# Designing a minibinder for a Shewanella glutamine amidotransferase-like protein

The target is a type 1 glutamine amidotransferase-like domain-containing protein from Shewanella.

Target sequence: MQANHKLGQIILLSALDSPNVAIALQQHLRFSTTAPKVGYLASGHDAERQYFKATRGIYQSFGAQMQHYCELTQDYSDQAFDQLLECDAIHLAGGDTFAFLQGIIDRNVAPKLVEYYLQGGCLIGLSAGAMLLTDSIATAPLCGDNNTVGVTDLTALELYPNLYVPHVTEPSALVPVLTQWVNQQHPVIADMTVVLASDNDVIVYSHGQQQIYGQPLFWSATN

Starting binder: MKLDWDKYSDEQKEKILKYLEEEYKSRGLDTDDFDDEEILVLPLQMMYMAGLIDVDEDGNVIPK

Here is the predicted structure of the unmutated complex.
């Protein structure tokens, strides 16, 4: 009767190298174990595992193990992906947001990620990975991504109930762009809040509540 | 605030990195990258910025 009320946790990161990220990860990588495991889901092919190794070092600074890597591109395997689902958290990497979504579609792993969250899993999204945790990656061009792979349905995982823009240095400068863009792009974000996050902003979302580190701007299109 | 890593001598940097390697080993964490200083500086900075450690002027790591 009570077992289904505990949802997982969402952590939205714009970058990995800022004071508020260090504080937030130190506070929120505590799961029910003294040595939590974090899986790594790459947005694309990680040659020589360069980004995986750098990311592993950061999580290990907080006492978390990162031993499992999965990519959605040429070296994908169902076994590697299923190993991520056994971890206490999964890190969704930065990179090309449209290619990342296309990979999720091609491998049909969105249902597995949603179920992981519904069963108490923690999903940590960095930049592109953060946008994938929202309703849509329609905001990705605002941080410089281009849809070169040609994804037509921009619906993402729909786990965090706002849209997200990482790497914002001056949130107020984007407000006119967002207003014009909504008016020109029809219904994608008409009733959605858009979070404009700097590299030092962190959002932790759990059980319908969010804890905020820094000062992201929450913008909404008005009726 | 970030730690001023470049102020330490090579000998002091080696001492700091050896402390980190021993800490990782004691927790069962991966140490394969400990021959690459460039990979390890950001993890060190994260521990410092999170208030998990301090590093004195002589390169001694002080757990907090």
């Amino acid at each position: 009767m009570q077992a289904n009320h505990k949802l997982g946790q969402i952590i939205l990161l714009s970058a990995l190298d800022s004071p508020n990220v260090a504080i937030a990860l130190q506070q929120h990588l505590r799961f029910s174990t003294t040595a939590p495991k974090v899986g790594y889901l790459a947005s694309g092919h990680d040659a020589e595992r360069q980004y995986f190794k750098a990311t592993r070092g950061i999580y290990q600074s907080f006492g978390a193990q990162m031993q499992h890597y999965c990519e959605l591109t040429q070296d994908y395997s169902d076994q590697a992906f299923d190993q991520l689902l056994e971890c206490d958290a999964i890190h969704l990497a930065g990179g090309d947001t449209f290619a990342f979504l296309q990979g999720i579609i091609d491998r049909n792993v969105a249902p597995k990620l949603v179920e992981y969250y519904l069963q108490g899993g923690c999903l940590i999204g960095l930049s592109a990975g953060a946008m994938l945790l929202t309703d849509s990656i329609a905001t990705a061009p605002l941080c410089g991504d281009n849809n070169t792979v040609g994804v037509t349905d921009l619906t993402a995982l729909e786990l965090y109930p706002n849209l997200y823009v990482p790497h914002v240095t001056e949130p107020s400068a984007l407000v006119p762009v967002l207003t014009q863009w909504v008016n020109q792009q029809h219904p994608v974000i008409a009733d959605m809040t858009v979070v404009l996050a700097s590299d030092n902003d962190v959002i932790v979302y759990s059980h319908g509540q969010q804890q905020i580190y820094g000062q992201p701007l929450f913008w909404s299109a008005t009726n | 605030m970030k730690l001023d890593w470049d102020k330490y001598s090579d000998e002091q940097k080696e001492k700091i990195l050896k402390y980190l390697e021993e800490e990782y080993k004691s927790r069962g964490l991966d140490t394969d990258d400990f021959d690459d200083e460039e990979i390890l500086v950001l993890p060190l900075q994260m521990m410092y910025m999170a208030g998990l450690i301090d590093v004195d002027e002589d390169g001694n790591v002080i757990p907090k």

All structures and binding effects here are inferred by computation, not observed in experiments.

## Trial 1

The starting binder receives histidine in place of Lys2, arginine in place of Tyr24, alanine in place of Pro43 and serine in place of Leu52. Lys2, in a loop, grazes target Asp17. Tyr24, on helix 1, rests against target Gln60 and hydrogen-bonds to the Ser61 backbone. Pro43, on helix 2, meets target Gly57, and loop residue Leu52 covers target Gln26 and Phe62.

Together, these substitutions may render the binder more potent, by prediction. The variant becomes the template, the best design so far, on which the next trial builds.

His2, Arg24 and Ser52 make only light contact, but Ala43 forms a backbone hydrogen bond with target Ser61. Binder Ile39 gains target Lys53 and Ala54, while target Asp17 trades binder Leu42 for Met46. Helix 2 may sit better, though no single substitution can be credited.

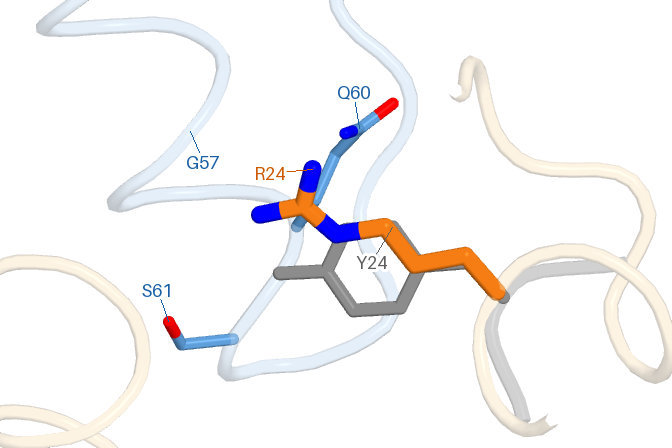
Arginine (orange) in place of binder Tyr24 (gray), with target Gly57, Gln60 and Ser61 (blue). Dashes in these pictures mark polar contacts in a single prediction; the text counts only contacts that most of the models share.

## Trial 2

Tyrosine goes in place of Met49, a helix 2 residue lying against target Ser18 and Pro19.

The substitution is a predicted gain for binding and enters the template.

Tyr49 touches the same pair, so the contacts alone do not explain the gain. Aromatic rings often stack well on proline, which may help here.

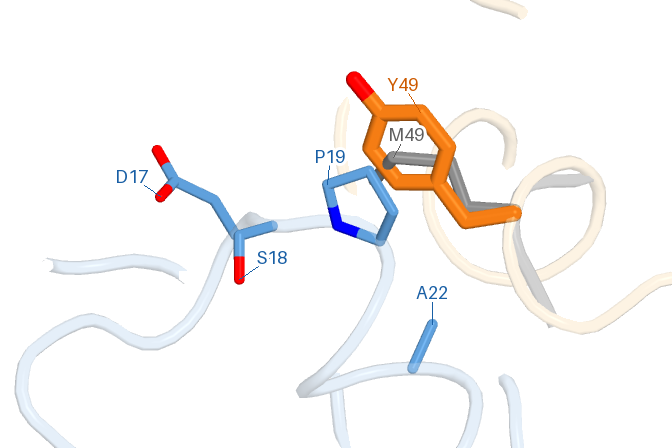
Tyrosine in place of binder Met49, with target Asp17, Ser18, Pro19 and Ala22.

## Trial 3

Alanine goes in place of Leu42 on helix 2, which in the current template's model contacts target Asp17 and Ile58.

With alanine here, the binder is expected to bind more tightly, and the substitution is kept.

Ala42 only brushes Ile58. Less contact is no obvious advantage, but leucine may have crowded the charged Asp17, and alanine suits a helix.

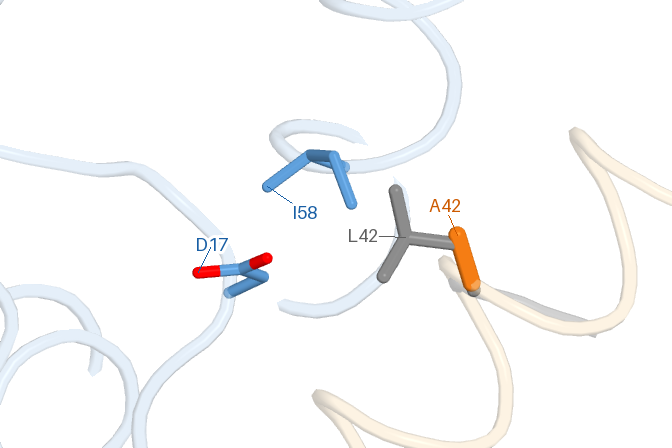
Alanine in place of binder Leu42, with target Asp17 and Ile58.

## Trial 4

Lysine goes in place of Leu29, a loop residue spanning target Gln60, Gly63 and Gln65.

The way I read the prediction, this is a large loss for binding. The template stands.

Lys29 retains only Gln60. Binder Arg27 gains a hydrogen bond to the Gln60 backbone, while binder Asp30 loses its own bond to that residue. The long, charged side chain probably fits poorly against the target loop at Gly63.

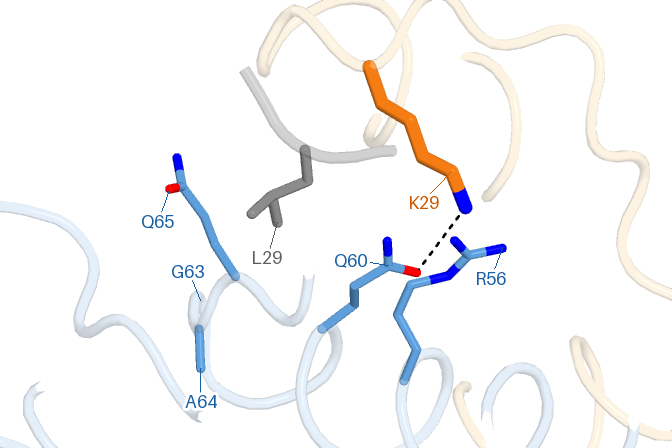
Lysine in place of binder Leu29, with target Arg56, Gln60, Gly63, Ala64 and Gln65.

## Trial 5

This variant has asparagine in place of Met46 and histidine in place of Ser52. From helix 2, Met46 reaches target Leu16, Asp17, Val21, Ala22, Ile58 and Phe62, whereas Ser52 skims target Gln26.

The double mutant's predicted binding is greatly diminished, so neither substitution is kept.

No reliable bound structure emerges. A short, polar asparagine in a largely hydrophobic pocket is the likelier cause, although His52 may contribute.

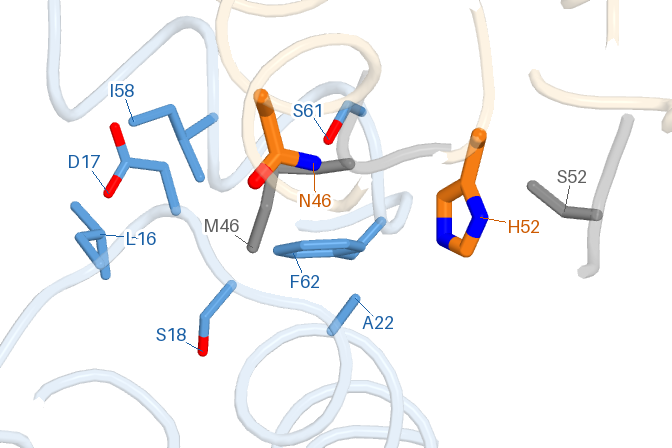
Asparagine in place of binder Met46 and histidine in place of Ser52, with target residues including Leu16, Ile58 and Phe62.

## Trial 6

Leucine goes in place of Met46, the binder residue in the pocket around target Leu16, Ile58 and Phe62.

Leucine may render the binder far less potent than the template, the prediction suggests, so Met46 stays.

The model cannot place this binder with confidence. Hydrophobicity alone seems insufficient: methionine is long, unbranched and flexible, and may reach where the shorter, forked leucine cannot.

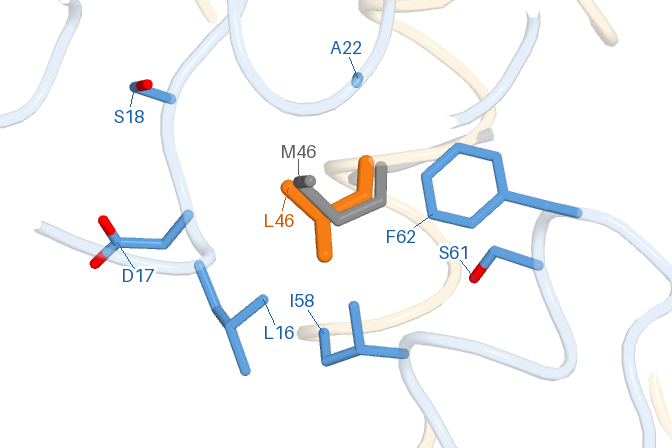
Leucine in place of binder Met46, overlaid on the template's pose, with target residues including Leu16, Ile58 and Phe62.

## Trial 7

Tyrosine returns in place of Arg24, and glutamine goes in place of Leu29. In this template, Arg24 touches target Gln60 and hydrogen-bonds to the Gly57 backbone, while Leu29 lies across target Gln60, Gly63 and Gln65.

The pair is a computed gain for binding, and both join the template.

Tyr24 rests on Gln60 and recovers its bond to the Ser61 backbone. Gln29 keeps the Gly63 contact and hydrogen-bonds to the backbones of target Gln60 and Ala64. Binder Arg27 also bonds to the Gln60 backbone, though binder Ala43 loses its bond to Ser61. Pairing with exposed target backbone plausibly explains the gain, but the two substitutions' shares are unknown.

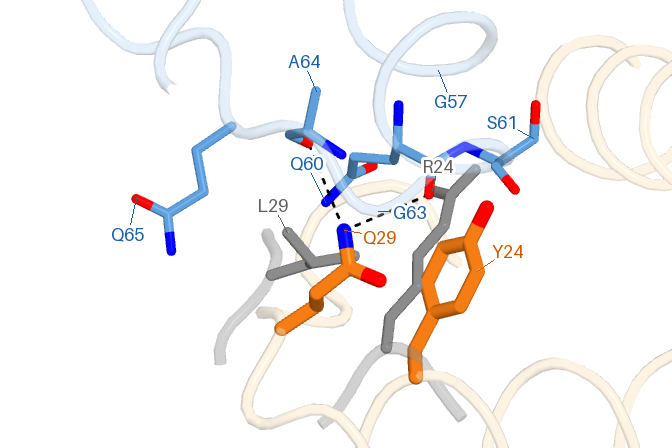
Glutamine in place of binder Leu29 and tyrosine in place of Arg24, with target Gly57, Gln60, Ser61, Gly63, Ala64 and Gln65.

## Trial 8

Leucine goes in place of Tyr49, which covers target Ser18 and Pro19.

With leucine, the binder is expected to bind less tightly, so the template keeps tyrosine.

Leu49 reaches Pro19 but misses Ser18, and binder Met46 loses target Asp17. Leucine appears too short to span the patch that methionine and tyrosine both cover.

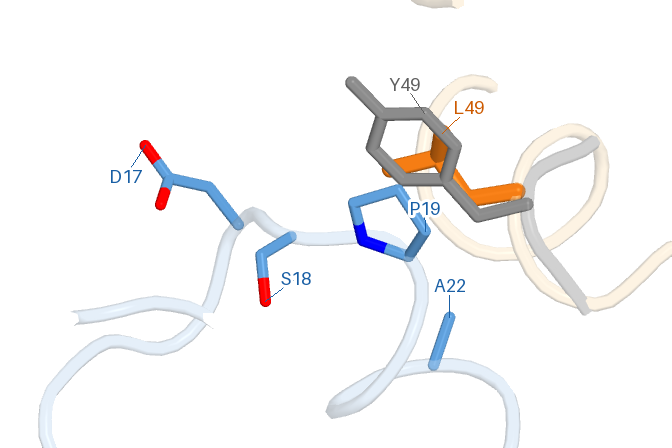
Leucine in place of binder Tyr49, with target Asp17, Ser18, Pro19 and Ala22.

## Trial 9

Here we have methionine in place of Asp33 and arginine in place of Ala43. Asp33, in a loop, forms a salt bridge with target Arg56, and Ala43 lightly touches target Gly57 and Ser61.

As I see the computed result, this is a heavy loss for binding, and the template is unchanged.

The binding arrangement becomes uncertain. Methionine cannot form the salt bridge, and arginine may be too bulky beside the target helix. Either could be responsible.

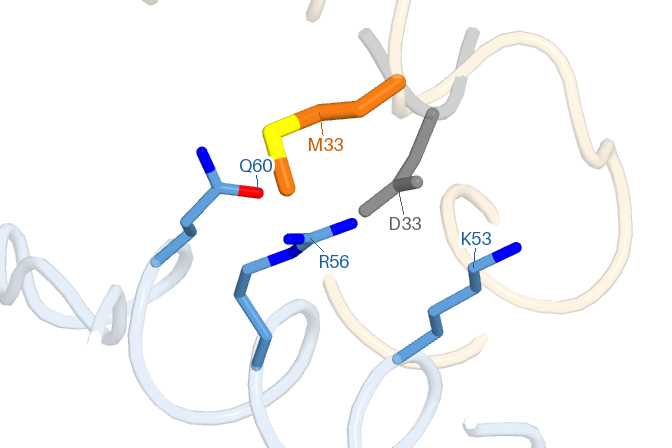
Methionine in place of binder Asp33, overlaid on the template's pose, with target Lys53, Arg56 and Gln60.

## Trial 10

Alanine goes in place of Gln29, which contacts target Gly63 and bonds to the Gln60 and Ala64 backbones.

This mutant's modelled binding is sharply diminished, and Gln29 remains.

Ala29 merely leans on Gln60. Binder Tyr24 gains a hydrogen bond to the target Gly57 backbone, and binder Asp30 a salt bridge with target Arg56, without making up the loss. Like lysine, alanine misses Gly63, suggesting that holding this target loop matters.

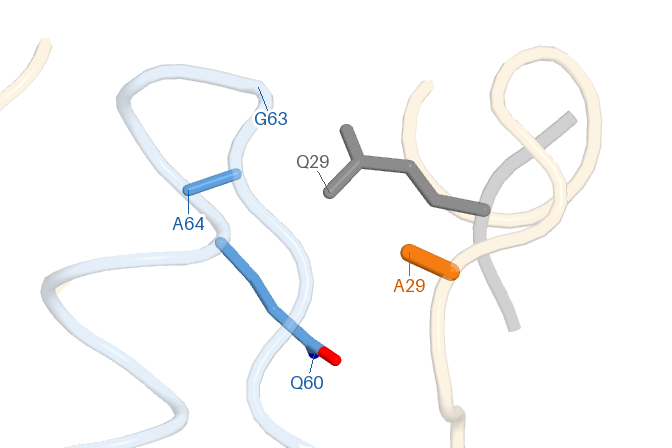
Alanine in place of binder Gln29, with target Gln60, Gly63 and Ala64.

## Trial 11

Methionine goes in place of Tyr24, which lies against target Gln60 and bonds to the Ser61 backbone.

By prediction, methionine may render the binder much less potent, and it is not adopted.

Met24 still touches Gln60 but makes no hydrogen bond. Binder Arg27 and Gln29 lose their bonds to the Gln60 backbone, and Gln29 leaves Gly63 to lean on Gln60. Binder Asp33 picks up target Lys53. A hydrogen-bond donor at 24, such as tyrosine or arginine, may steady the neighboring loop.

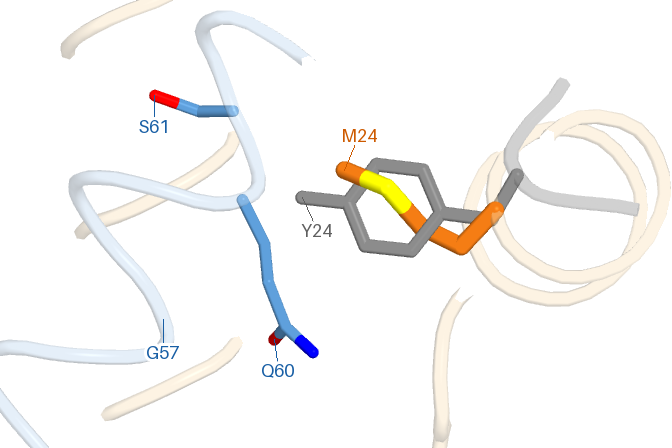
Methionine in place of binder Tyr24, with target Gly57, Gln60 and Ser61.

## Trial 12

Helix 2 receives tyrosine in place of Ile39, leucine in place of Ala43, alanine in place of Met46 and leucine in place of Tyr49. On the target, Ile39 contacts Lys53 and Ala54, Ala43 grazes Gly57 and Ser61, Met46 fills the hydrophobic pocket, and Tyr49 covers Ser18 and Pro19.

The combination is a large predicted loss for binding and is dropped.

No dependable complex is modelled. Ala46 would leave the pocket mostly empty, and Leu49 was already unfavorable alone. The effects of Tyr39 and Leu43 cannot be separated out.

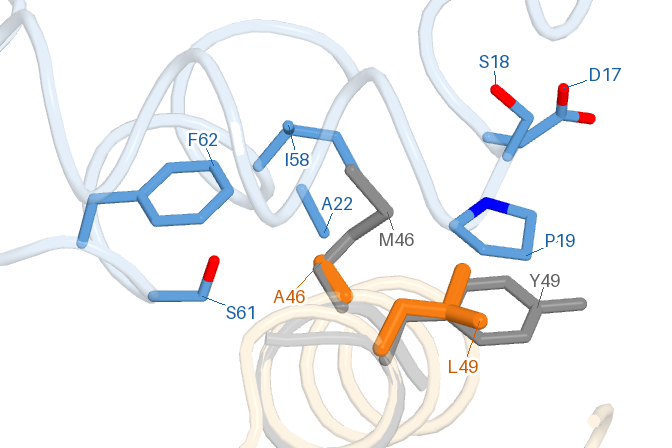
Alanine in place of binder Met46 and leucine in place of Tyr49, overlaid on the template's pose, with target residues including Ser18, Pro19, Ile58 and Phe62.

## Trial 13

Serine goes in place of Tyr49, the binder's contact with target Ser18 and Pro19.

With serine, the binder is expected to bind far less tightly, so Tyr49 stays.

The model finds no convincing placement. Serine retains a hydroxyl yet fares worse than leucine, so the size and nonpolar surface of tyrosine probably matter most.

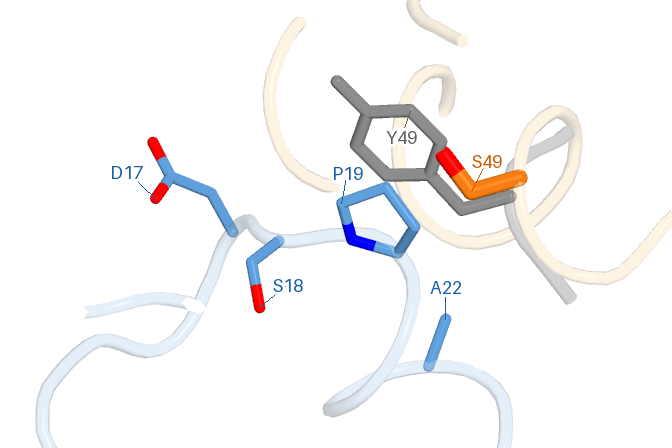
Serine in place of binder Tyr49, with target Asp17, Ser18, Pro19 and Ala22.

## Trial 14

This variant carries isoleucine in place of Arg27, threonine in place of Asp30, asparagine in place of Met47 and valine in place of Tyr49. Arg27 on helix 1 and Asp30 in the loop both hydrogen-bond to target Gln60. On helix 2, Met47 meets target Ser61, and Tyr49 covers target Ser18 and Pro19.

To my eye, the prediction shows a major loss for binding. The template stands.

The bound structure is unresolved. Small Val49 fits the earlier trend, but the other substitutions may also weaken the hold on Gln60 and Ser61.

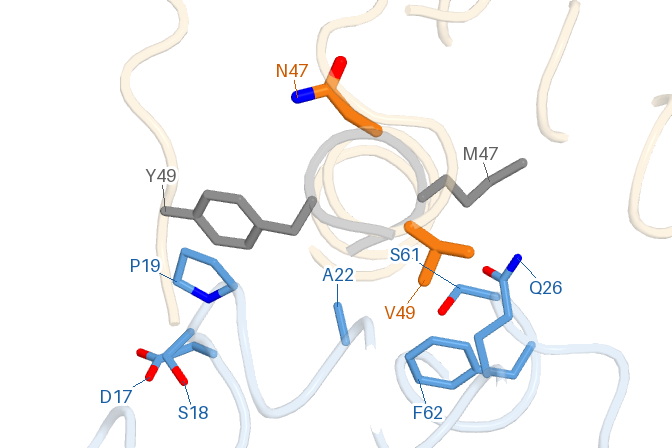
Valine in place of binder Tyr49 and asparagine in place of Met47, overlaid on the template's pose, with target residues including Ser18, Pro19 and Ser61.

## Trial 15

Glutamate goes in place of Gln29, and leucine in place of Ala43. Gln29 touches target Gly63 and bonds to the Gln60 and Ala64 backbones, while Ala43 skims target Gly57 and Ser61.

This mutant's computed binding is strongly diminished, and both substitutions are discarded.

No trustworthy complex results. Glutamate has glutamine's shape but cannot donate hydrogen bonds to backbone carbonyls, and leucine may crowd Gly57. The trial cannot distinguish these causes.

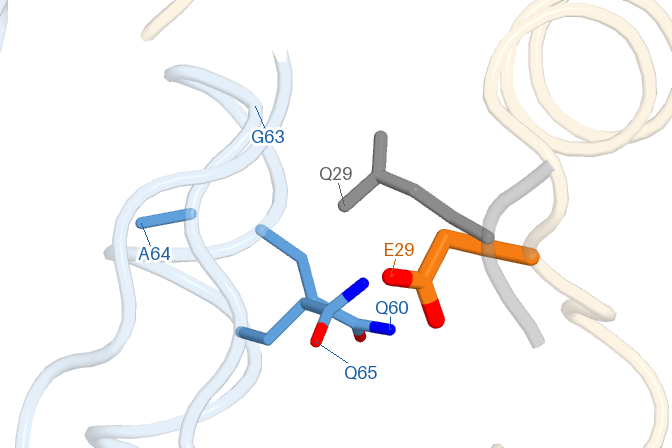
Glutamate in place of binder Gln29, overlaid on the template's pose, with target Gln60, Gly63, Ala64 and Gln65.

## What the target wants

The best design is the template from trial 7, which has a confidently modelled interface and is predicted to bind far better than the start. It carries His2, Gln29, Ala42, Ala43, Tyr49 and Ser52, with Tyr24 restored.

Final binder: MHLDWDKYSDEQKEKILKYLEEEYKSRGQDTDDFDDEEILVAALQMMYYAGSIDVDEDGNVIPK

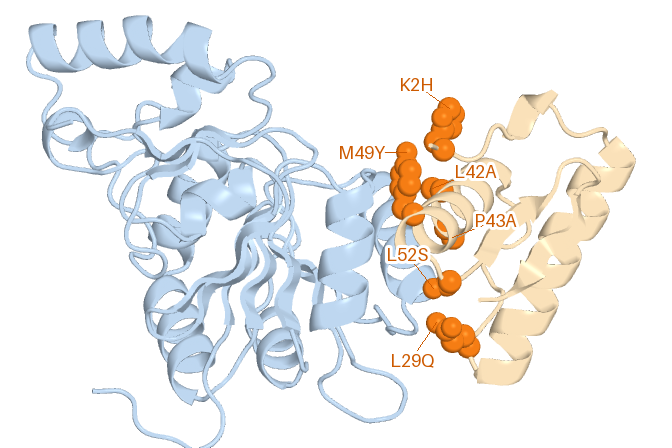
The final complex, with the target in pale blue, the binder in pale orange and side chains that differ from the start as orange spheres.

On helix 2, the predictions favor a flexible methionine at 46 for the pocket around target Leu16, Ile58 and Phe62, a large aromatic at 49 over target Ser18 and Pro19, and a small residue at 42. Binder Ile39, Met47 and Ala50 add packing, and Ser52 hydrogen-bonds to target Gln26.

Along the target backbone from Gln60 to Ala64, they favor hydrogen-bond donors: binder Tyr24 and Gln29, supported by Arg27 and the backbone of Asp30. Binder Asp33 supplies a negative charge for target Arg56, though it was never changed alone.

The predictions argue against shorter side chains at 46 and 49, methionine at 24, and lysine or alanine at 29. Glutamate at 29 and bulky residues at 43 also look risky, but were tried only alongside other substitutions.